Substitutions in a minibinder against a DNA-binding protein

The target, a DNA-binding protein or one domain of it: MDKRVGERIRAFREKQNLSLADLSERTGLDEAFLSAVESEDRYPSLGPLLKIARALGLRLGTFLDDQVSRDPLIVRVGERDQELAMHQSGSTPASHSYHSLGRGKTDRHMEPFFIEMSPEPEAEKVLSSHEGEEFIVVVSGQVQLVFGREKSILGPGDSTYFNSVVPHNVSAAGDAPASIYAVLYFPE

The starting binder, 68 residues long: RDAITEMLYELRDELIDLFADINEEMERHPRSPDYEAYGRLLLRLMKIWNAVMEEIARREGKPYKFKI

Backbone model:
């Protein structure tokens, strides 16, 4: 690719006169991990990338976008199949494949995704907590939503909107894959 | 699993209940003068939650991956 996430992180960190130790303190991420990300030995997943973006005072799109897209931004279904999942490291295959629908829309306040979810064991359905809000519409299959103590099953056309600070999990229910549209809002 | 790891899982479960109780209180009283204070408490709990989950992940040798 013409520009890599790690090179952009380093460029913005150095422009702000921050050491790796400074960024480590701000993000809570290990210096070794940050060094590996900046040298492109590792590709950061969405969570670490969000922490880095906030620590640098930048939006997530600053690191994901390699070009500015036209307004309106149109993403055709066939183009989604060509986008890489954000978890493209050499690690274990992810249960979730994220396809950004907002890539190149600079200054965006929303992060729209199309997400494909493979079945996974219940023990691997770990709850997440992060700042912001999520709006989700089920496209196909059955989706399990865990939100705090509550579990719900959503089918095609169903939607949910919640405060993502409450521990939650969104996953394929049962043995079949599922897919969703999701809009994430990350406050500044 | 050692005793500290078991305590971390118990803490995780207690945090789930605390998040739910606070969120339900906010939903019942959306015009309470305390609404913003509850929101700030949820953010503090989020930091604690992620620290607990990261330590569990470290002890179990399994990554704590971000998911939506």
């Amino acid at each position: 690719m013409d520009k890599r996430v790690g090179e952009r992180i380093r460029a913005f960190r150095e422009k702000q006169n921050l050491s790796l130790a400074d960024l480590s303190e701000r993000t809570g991420l290990d210096e070794a991990f940050l060094s590996a990300v900046e040298s492109e030995d590792r590709y950061p997943s969405l969570g670490p990338l969000l922490k880095i973006a906030r620590a640098l005072g930048l939006r997530l799109g600053t690191f994901l976008d390699d070009q500015v897209s036209r307004d309106p931004l149109i993403v055709r279904v066939g183009e989604r199949d060509q986008e890489l999942a954000m978890h493209q490291s050499g690690s274990t295959p992810a249960s979730h494949s994220y396809h950004s629908l907002g890539r190149g829309k600079t200054d965006r306040h929303m992060e729209p995704f199309f997400i494909e979810m493979s079945p996974e064991p219940e023990a691997e359905k770990v709850l997440s907590s992060h700042e912001g809000e999520e709006f989700i519409v089920v496209v196909s299959g059955q989706v399990q939503l865990v939100f705090g103590r509550e579990k719900s099953i959503l089918g095609p056309g169903d939607s949910t909107y919640f405060n993502s600070v409450v521990p939650h999990n969104v996953s394929a229910a049962g043995d079949a894959p599922a897919s969703i549209y999701a809009v994430l809002y990350f406050p500044e | 699993r050692d005793a500290i790891t078991e305590m971390l899982y118990e803490l995780r479960d207690e945090l789930i209940d605390l998040f739910a109780d606070i969120n339900e209180e906010m939903e019942r009283h959306p015009r309470s003068p305390d609404y913003e204070a509850y929101g700030r408490l949820l953010l503090r709990l989020m930091k604690i939650w992620n620290a607990v989950m990261e330590e569990i992940a470290r002890r179990e040798g399994k990554p704590y991956k971000f998911k939506i």

The binder presents two helices and a tail loop. The helices face target loops spanning Val126 to Glu131, Gly148 to Arg149 and Val165 to Pro167, while the tail reaches strands bearing target Tyr98, Ile115 and Leu184. All structures and outcomes here are computed predictions, not measurements.

1. Binder Phe19, in the first helix, rests against target Val165, Val166 and Pro167. With tyrosine in place of Phe19, is binding tightened or loosened? Prediction: Greatly loosened, by the look of it. The variant cannot be placed reliably on the target, and the starting design stays. The added hydroxyl may be hard to accommodate against this nonpolar patch.

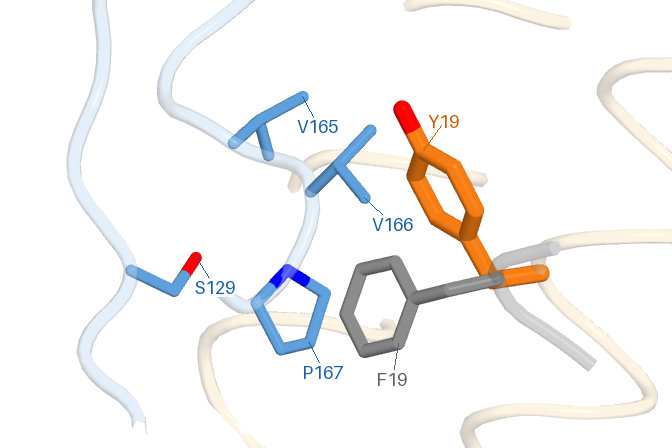
Tyrosine (orange) in place of Phe19 (gray), with target Val165, Val166 and Pro167 in blue. In every panel, a dashed line is a polar contact in that particular model; only those that persist from model to model count as bonds in the text.

2. Binder Leu42, in the second helix, grazes target Asn163 and Val165, while tail residue Phe66 lies against target Leu46, Gly47, Leu50 and His130. What do methionine in place of Leu42 and serine in place of Phe66 do to binding? Prediction: They leave it about unchanged, and neither is kept. Both new side chains only brush the target, which suggests that the ring at 66 is dispensable.

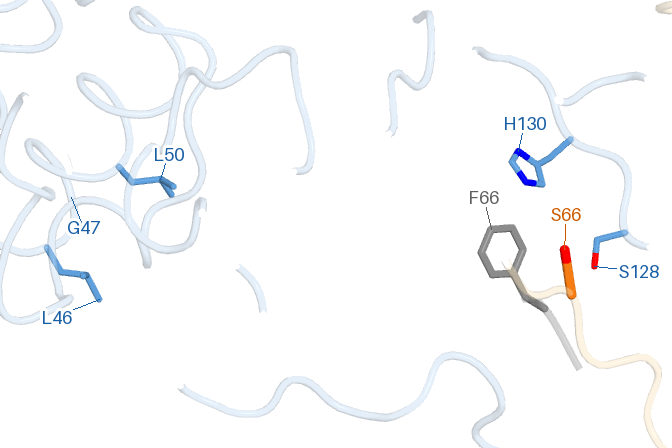
Serine in place of Phe66, near target Leu46, Gly47, Leu50, Ser128 and His130.

3. Binder Ala20, in the first helix, touches target Arg149. How would binding shift with aspartate in place of Ala20? Prediction: It would likely weaken, so alanine stays. The aspartate hydrogen-bonds to the arginine's backbone, but binder Asp17 loses its backbone hydrogen bond there and binder Asp21 its salt bridge. Another acid may disturb an already acidic cluster.

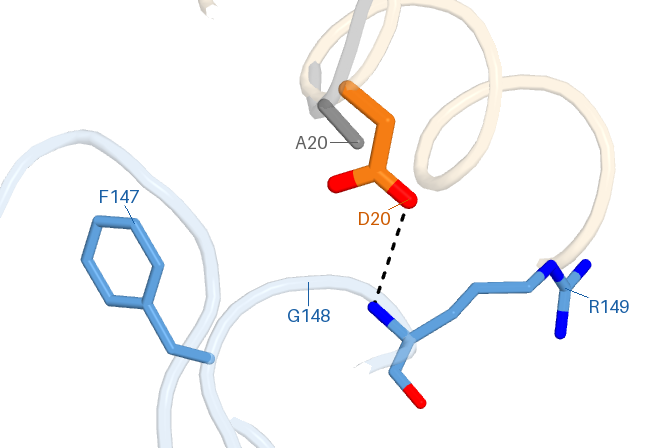
Aspartate in place of Ala20, beside target Phe147, Gly148 and Arg149.

4. In the binder's second helix, Met46 covers target Ser129, His130, Glu131 and Val165, and Met53 skims target Val126 and Leu127. Would ordering asparagine in place of Met46 with tryptophan in place of Met53 give a better binder? Prediction: No, a worse one, and both are dropped. Asparagine hydrogen-bonds to target Ser129 and tryptophan meets target Val126, but binder Asn50 and Tyr64 lose those respective partners. Reduced packing at 46 may contribute, though either substitution could be responsible.

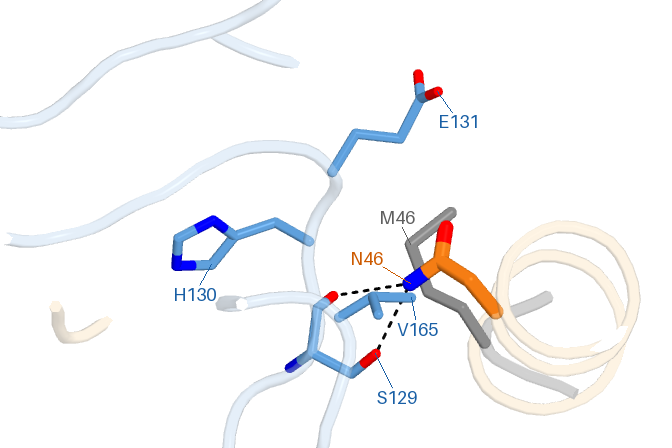
Asparagine in place of Met46, with target Ser129, His130, Glu131 and Val165.

5. Binder Glu54, in the second helix, forms a salt bridge with target Lys51. Should we expect leucine in place of Glu54 to leave binding intact, or change it? Prediction: Leave it essentially intact. Leucine finds no lasting partner and is not kept. The salt bridge apparently adds little, as is common where water competes for the charges.

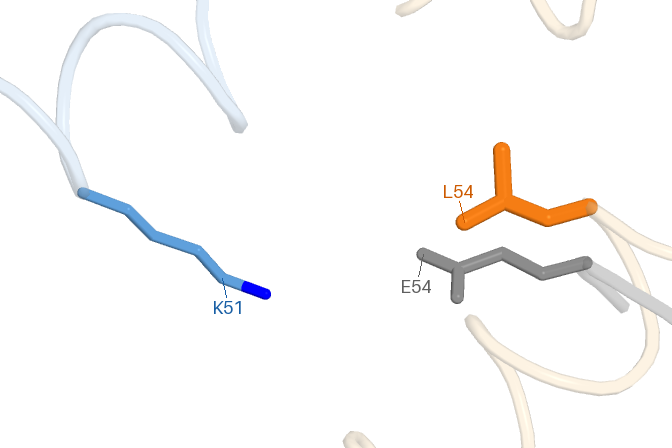
Leucine in place of Glu54, with target Lys51.

6. Binder Glu24, in the first helix, pairs with target Arg149 but also sits near target Glu150. How does leucine in place of Glu24 fare against the best design so far? Prediction: About equally, so glutamate stays. Leucine makes no steady contact, and removing an attraction together with a repulsion may roughly cancel out.

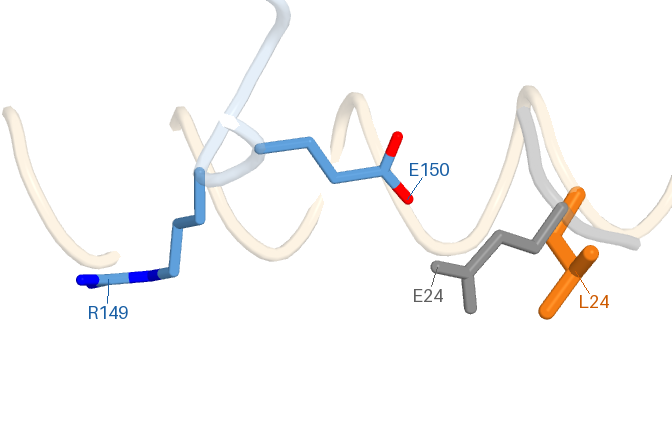
Leucine in place of Glu24, with target Arg149 and Glu150.

7. Binder Phe66 still lies against target Leu46, Gly47, Leu50 and His130. With glutamine in place of Phe66, is binding tightened or loosened? Prediction: Tightened, by the look of it, and glutamine is carried forward. It touches target Gly47 and Ser128 and hydrogen-bonds to the backbone of target Ser129, while binder Tyr64 and Ile68 gain hydrogen bonds of their own. A polar side chain with more reach than serine probably helps seat the tail.

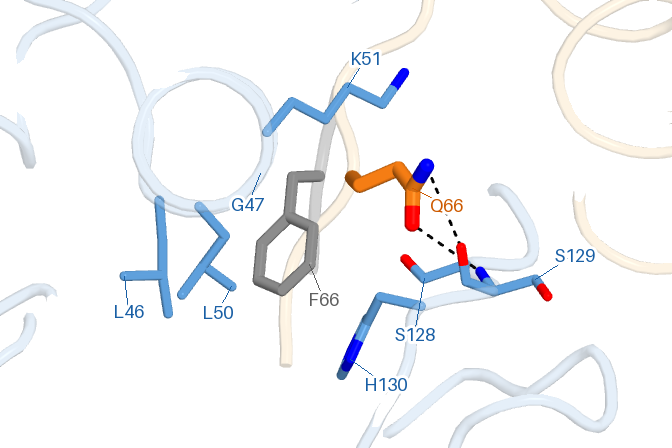
Glutamine in place of Phe66, among target Gly47, Ser128, Ser129 and His130.

8. Binder Phe19 sits on the target's Val165 to Pro167 loop. What does methionine in place of Phe19 do to binding? Prediction: It enhances binding, and is kept. Methionine holds on to target Val165 and Pro167, binder Asn23 gains a hydrogen bond to target Asn163, and some contacts with target Leu127 and Arg149 lapse. A flexible, nonpolar chain may let the helix settle better than either aromatic ring does.

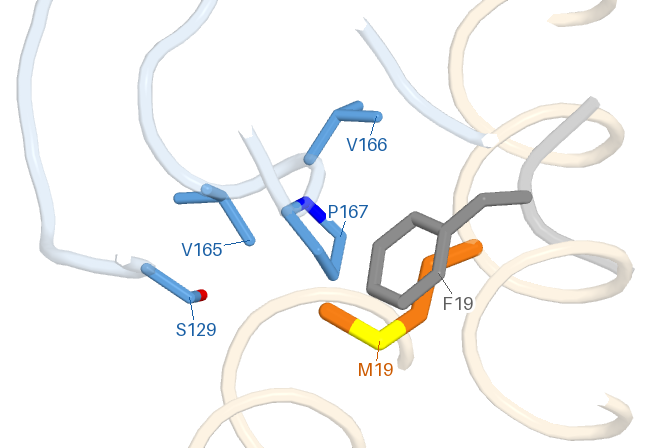
Methionine in place of Phe19, with target Val165, Val166 and Pro167.

9. Binder Asp17, in the first helix, now only grazes target Arg149. How would binding shift with tyrosine in place of Asp17? Prediction: It would likely weaken, so aspartate stays. The ring leans on the arginine and several contacts appear elsewhere, so the contacts do not explain the decline. Losing a negative charge near the arginine is one possible cause.

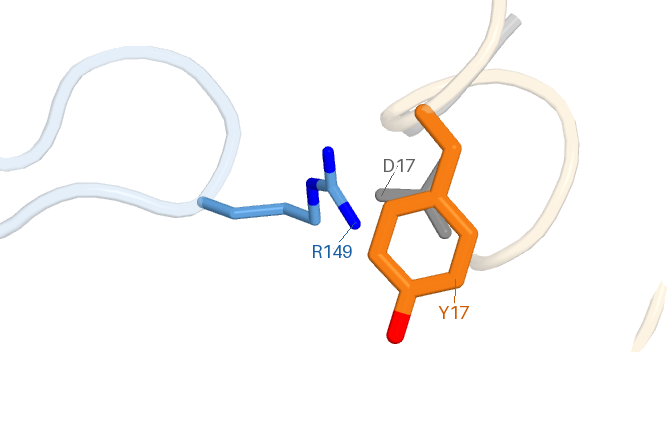
Tyrosine in place of Asp17, beside target Arg149.

10. Binder Asn23, in the first helix, hydrogen-bonds to target Asn163 and touches Val166. The binder's terminal Ile68 nestles against target Tyr98, Ile115 and Leu184, with backbone hydrogen bonds to target Tyr98, His130 and His168. Would ordering leucine in place of Asn23 with serine in place of Ile68 give a better binder? Prediction: No, a far worse one, and neither is kept. Leucine stays in contact without the hydrogen bond, while serine hardly engages the pocket. Loss of the tail's nonpolar anchor is a plausible cause, although this step does not isolate it.

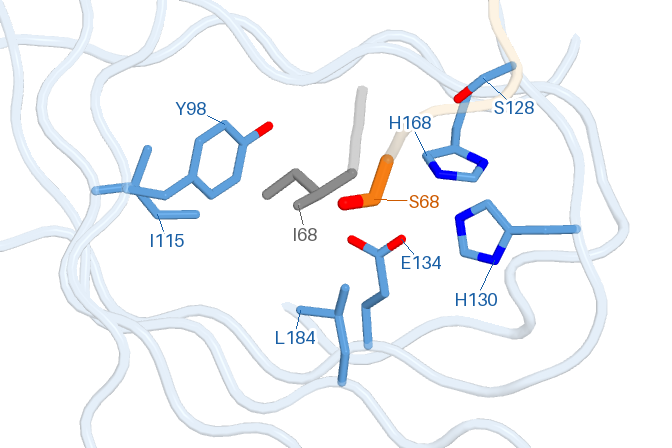
Serine in place of Ile68, among target Tyr98, Ile115, His130, His168 and Leu184.

11. Binder Trp49, in the second helix, presses on target Leu127, Ser129 and Pro167, while tail residue Pro63 has no steady partner. Should we expect phenylalanine in place of Trp49 and glutamate in place of Pro63 to leave binding intact, or change it? Prediction: Change it, for the better, and both are carried forward. The smaller ring keeps the same partners, the glutamate forms a salt bridge with target Arg42, and binder Ile16 regains target Leu127. The gain could reflect fit, charge pairing or both.

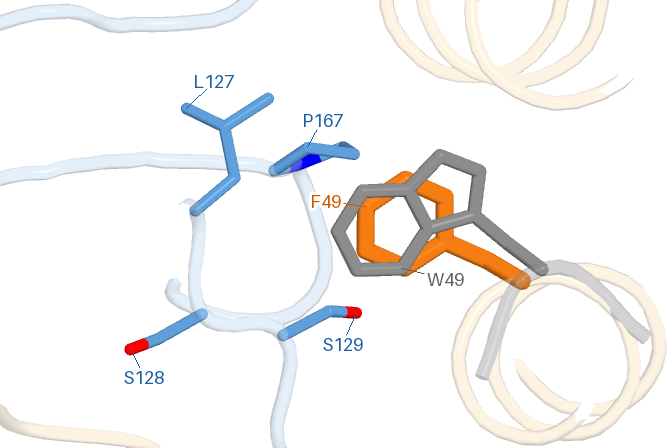
Phenylalanine in place of Trp49, with target Leu127, Ser129 and Pro167.

12. Binder Phe49 now spans target Leu127, Ser129 and Pro167. How does isoleucine in place of Phe49 fare against the best design so far? Prediction: It fares worse, so phenylalanine stays. Of the three partners, isoleucine retains only Pro167. A short, branched side chain seems unable to bridge the two target loops as a ring does.

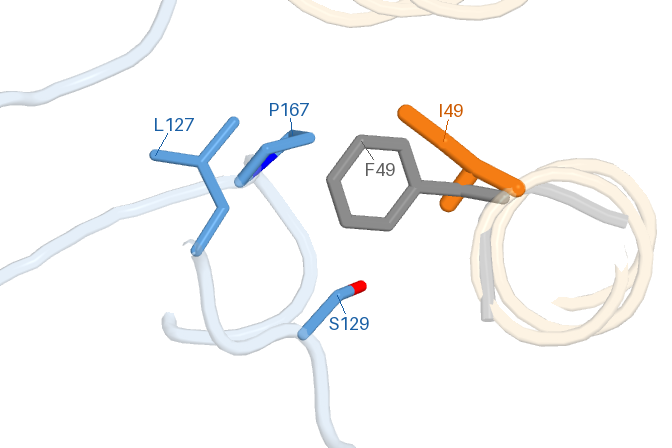
Isoleucine in place of Phe49, with target Leu127, Ser129 and Pro167.

13. Binder Glu24 by now has no steady contact, and tail residue Lys65 just brushes target Ser45. With tyrosine in place of Glu24 and leucine in place of Lys65, is binding tightened or loosened? Prediction: Seemingly neither, and the pair is not kept. Tyrosine finds no partner, while leucine meets target Pro48 and Gln88. That extra packing may be too peripheral to matter.

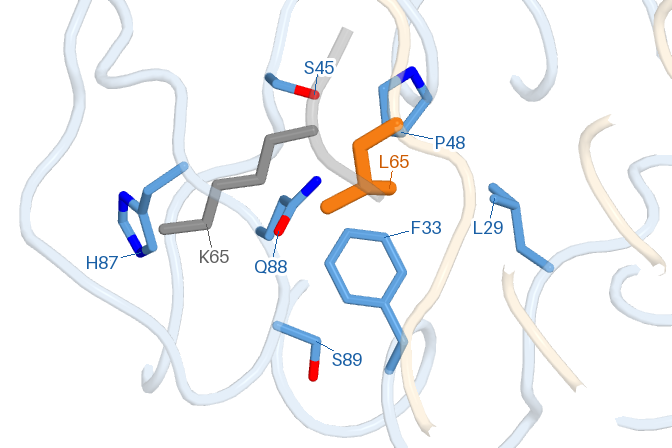
Leucine in place of Lys65, near target Ser45, Pro48 and Gln88.

14. Binder Met46 lies across target Ser129, His130, Glu131 and Val165. What does phenylalanine in place of Met46 do to binding? Prediction: It impairs binding, so methionine stays. The ring touches the same residues, but binder Met19 loses target Val165. A bulkier, stiffer side chain may crowd its neighbor away from that shared surface.

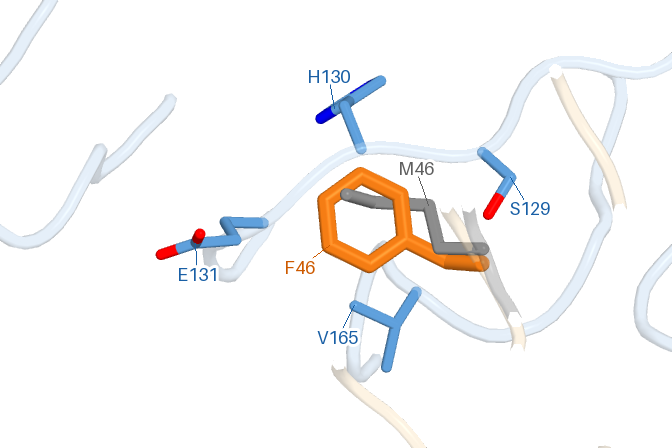
Phenylalanine in place of Met46, with target Ser129, His130, Glu131 and Val165.

15. Binder Glu63 pairs with target Arg42, and binder Gln66 touches target Gly47 and Ser128 while hydrogen-bonding to Ser45 and Ser129. How would binding shift with leucine in place of Glu63 and asparagine in place of Gln66? Prediction: It would likely weaken sharply, and both are dropped. Leucine lies against target Phe33 and Arg42 with no salt bridge. Asparagine keeps most of glutamine's contacts but trades the bond to target Ser45 for a backbone bond with Gly47. The lost charge or the shorter amide may matter, though the contacts do not clearly explain so large a drop.

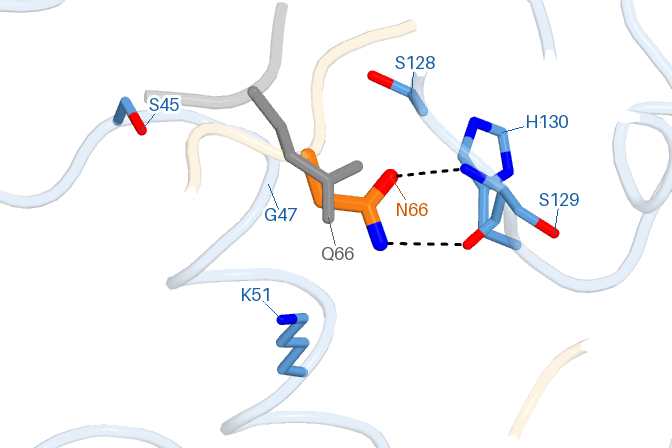
Asparagine in place of Gln66, with target Ser45, Gly47, Ser128 and Ser129.

The best design overall comes from step 11 and is predicted to bind far better than the start. It has methionine in place of Phe19, phenylalanine in place of Trp49, glutamate in place of Pro63 and glutamine in place of Phe66.

Its sequence: RDAITEMLYELRDELIDLMADINEEMERHPRSPDYEAYGRLLLRLMKIFNAVMEEIARREGKEYKQKI

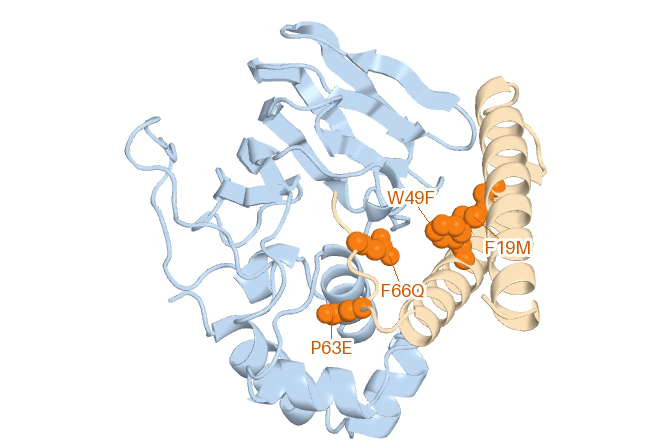
The final complex, with the target in pale blue, the binder in pale orange and the side chains that differ from the start as orange spheres.

The predictions favor a well-fitted nonpolar center on the binder's helices: flexible methionines at 19 and 46 around target Val165, and an aromatic ring at 49 bridging target Leu127 and Pro167. Beside target Arg149, they favor keeping binder Asp17 and the small Ala20. In the tail they favor glutamine at 66, reaching the backbone of target Ser129. Binder Ile68 in its nonpolar pocket, Glu63 opposite target Arg42 and Asn23 opposite target Asn163 also look worth keeping, though the evidence comes from paired substitutions.

Binder positions 24, 54 and 65 appear tolerant. The predictions argue against tyrosine at 17 or 19, another acid at 20, phenylalanine at 46 and isoleucine at 49.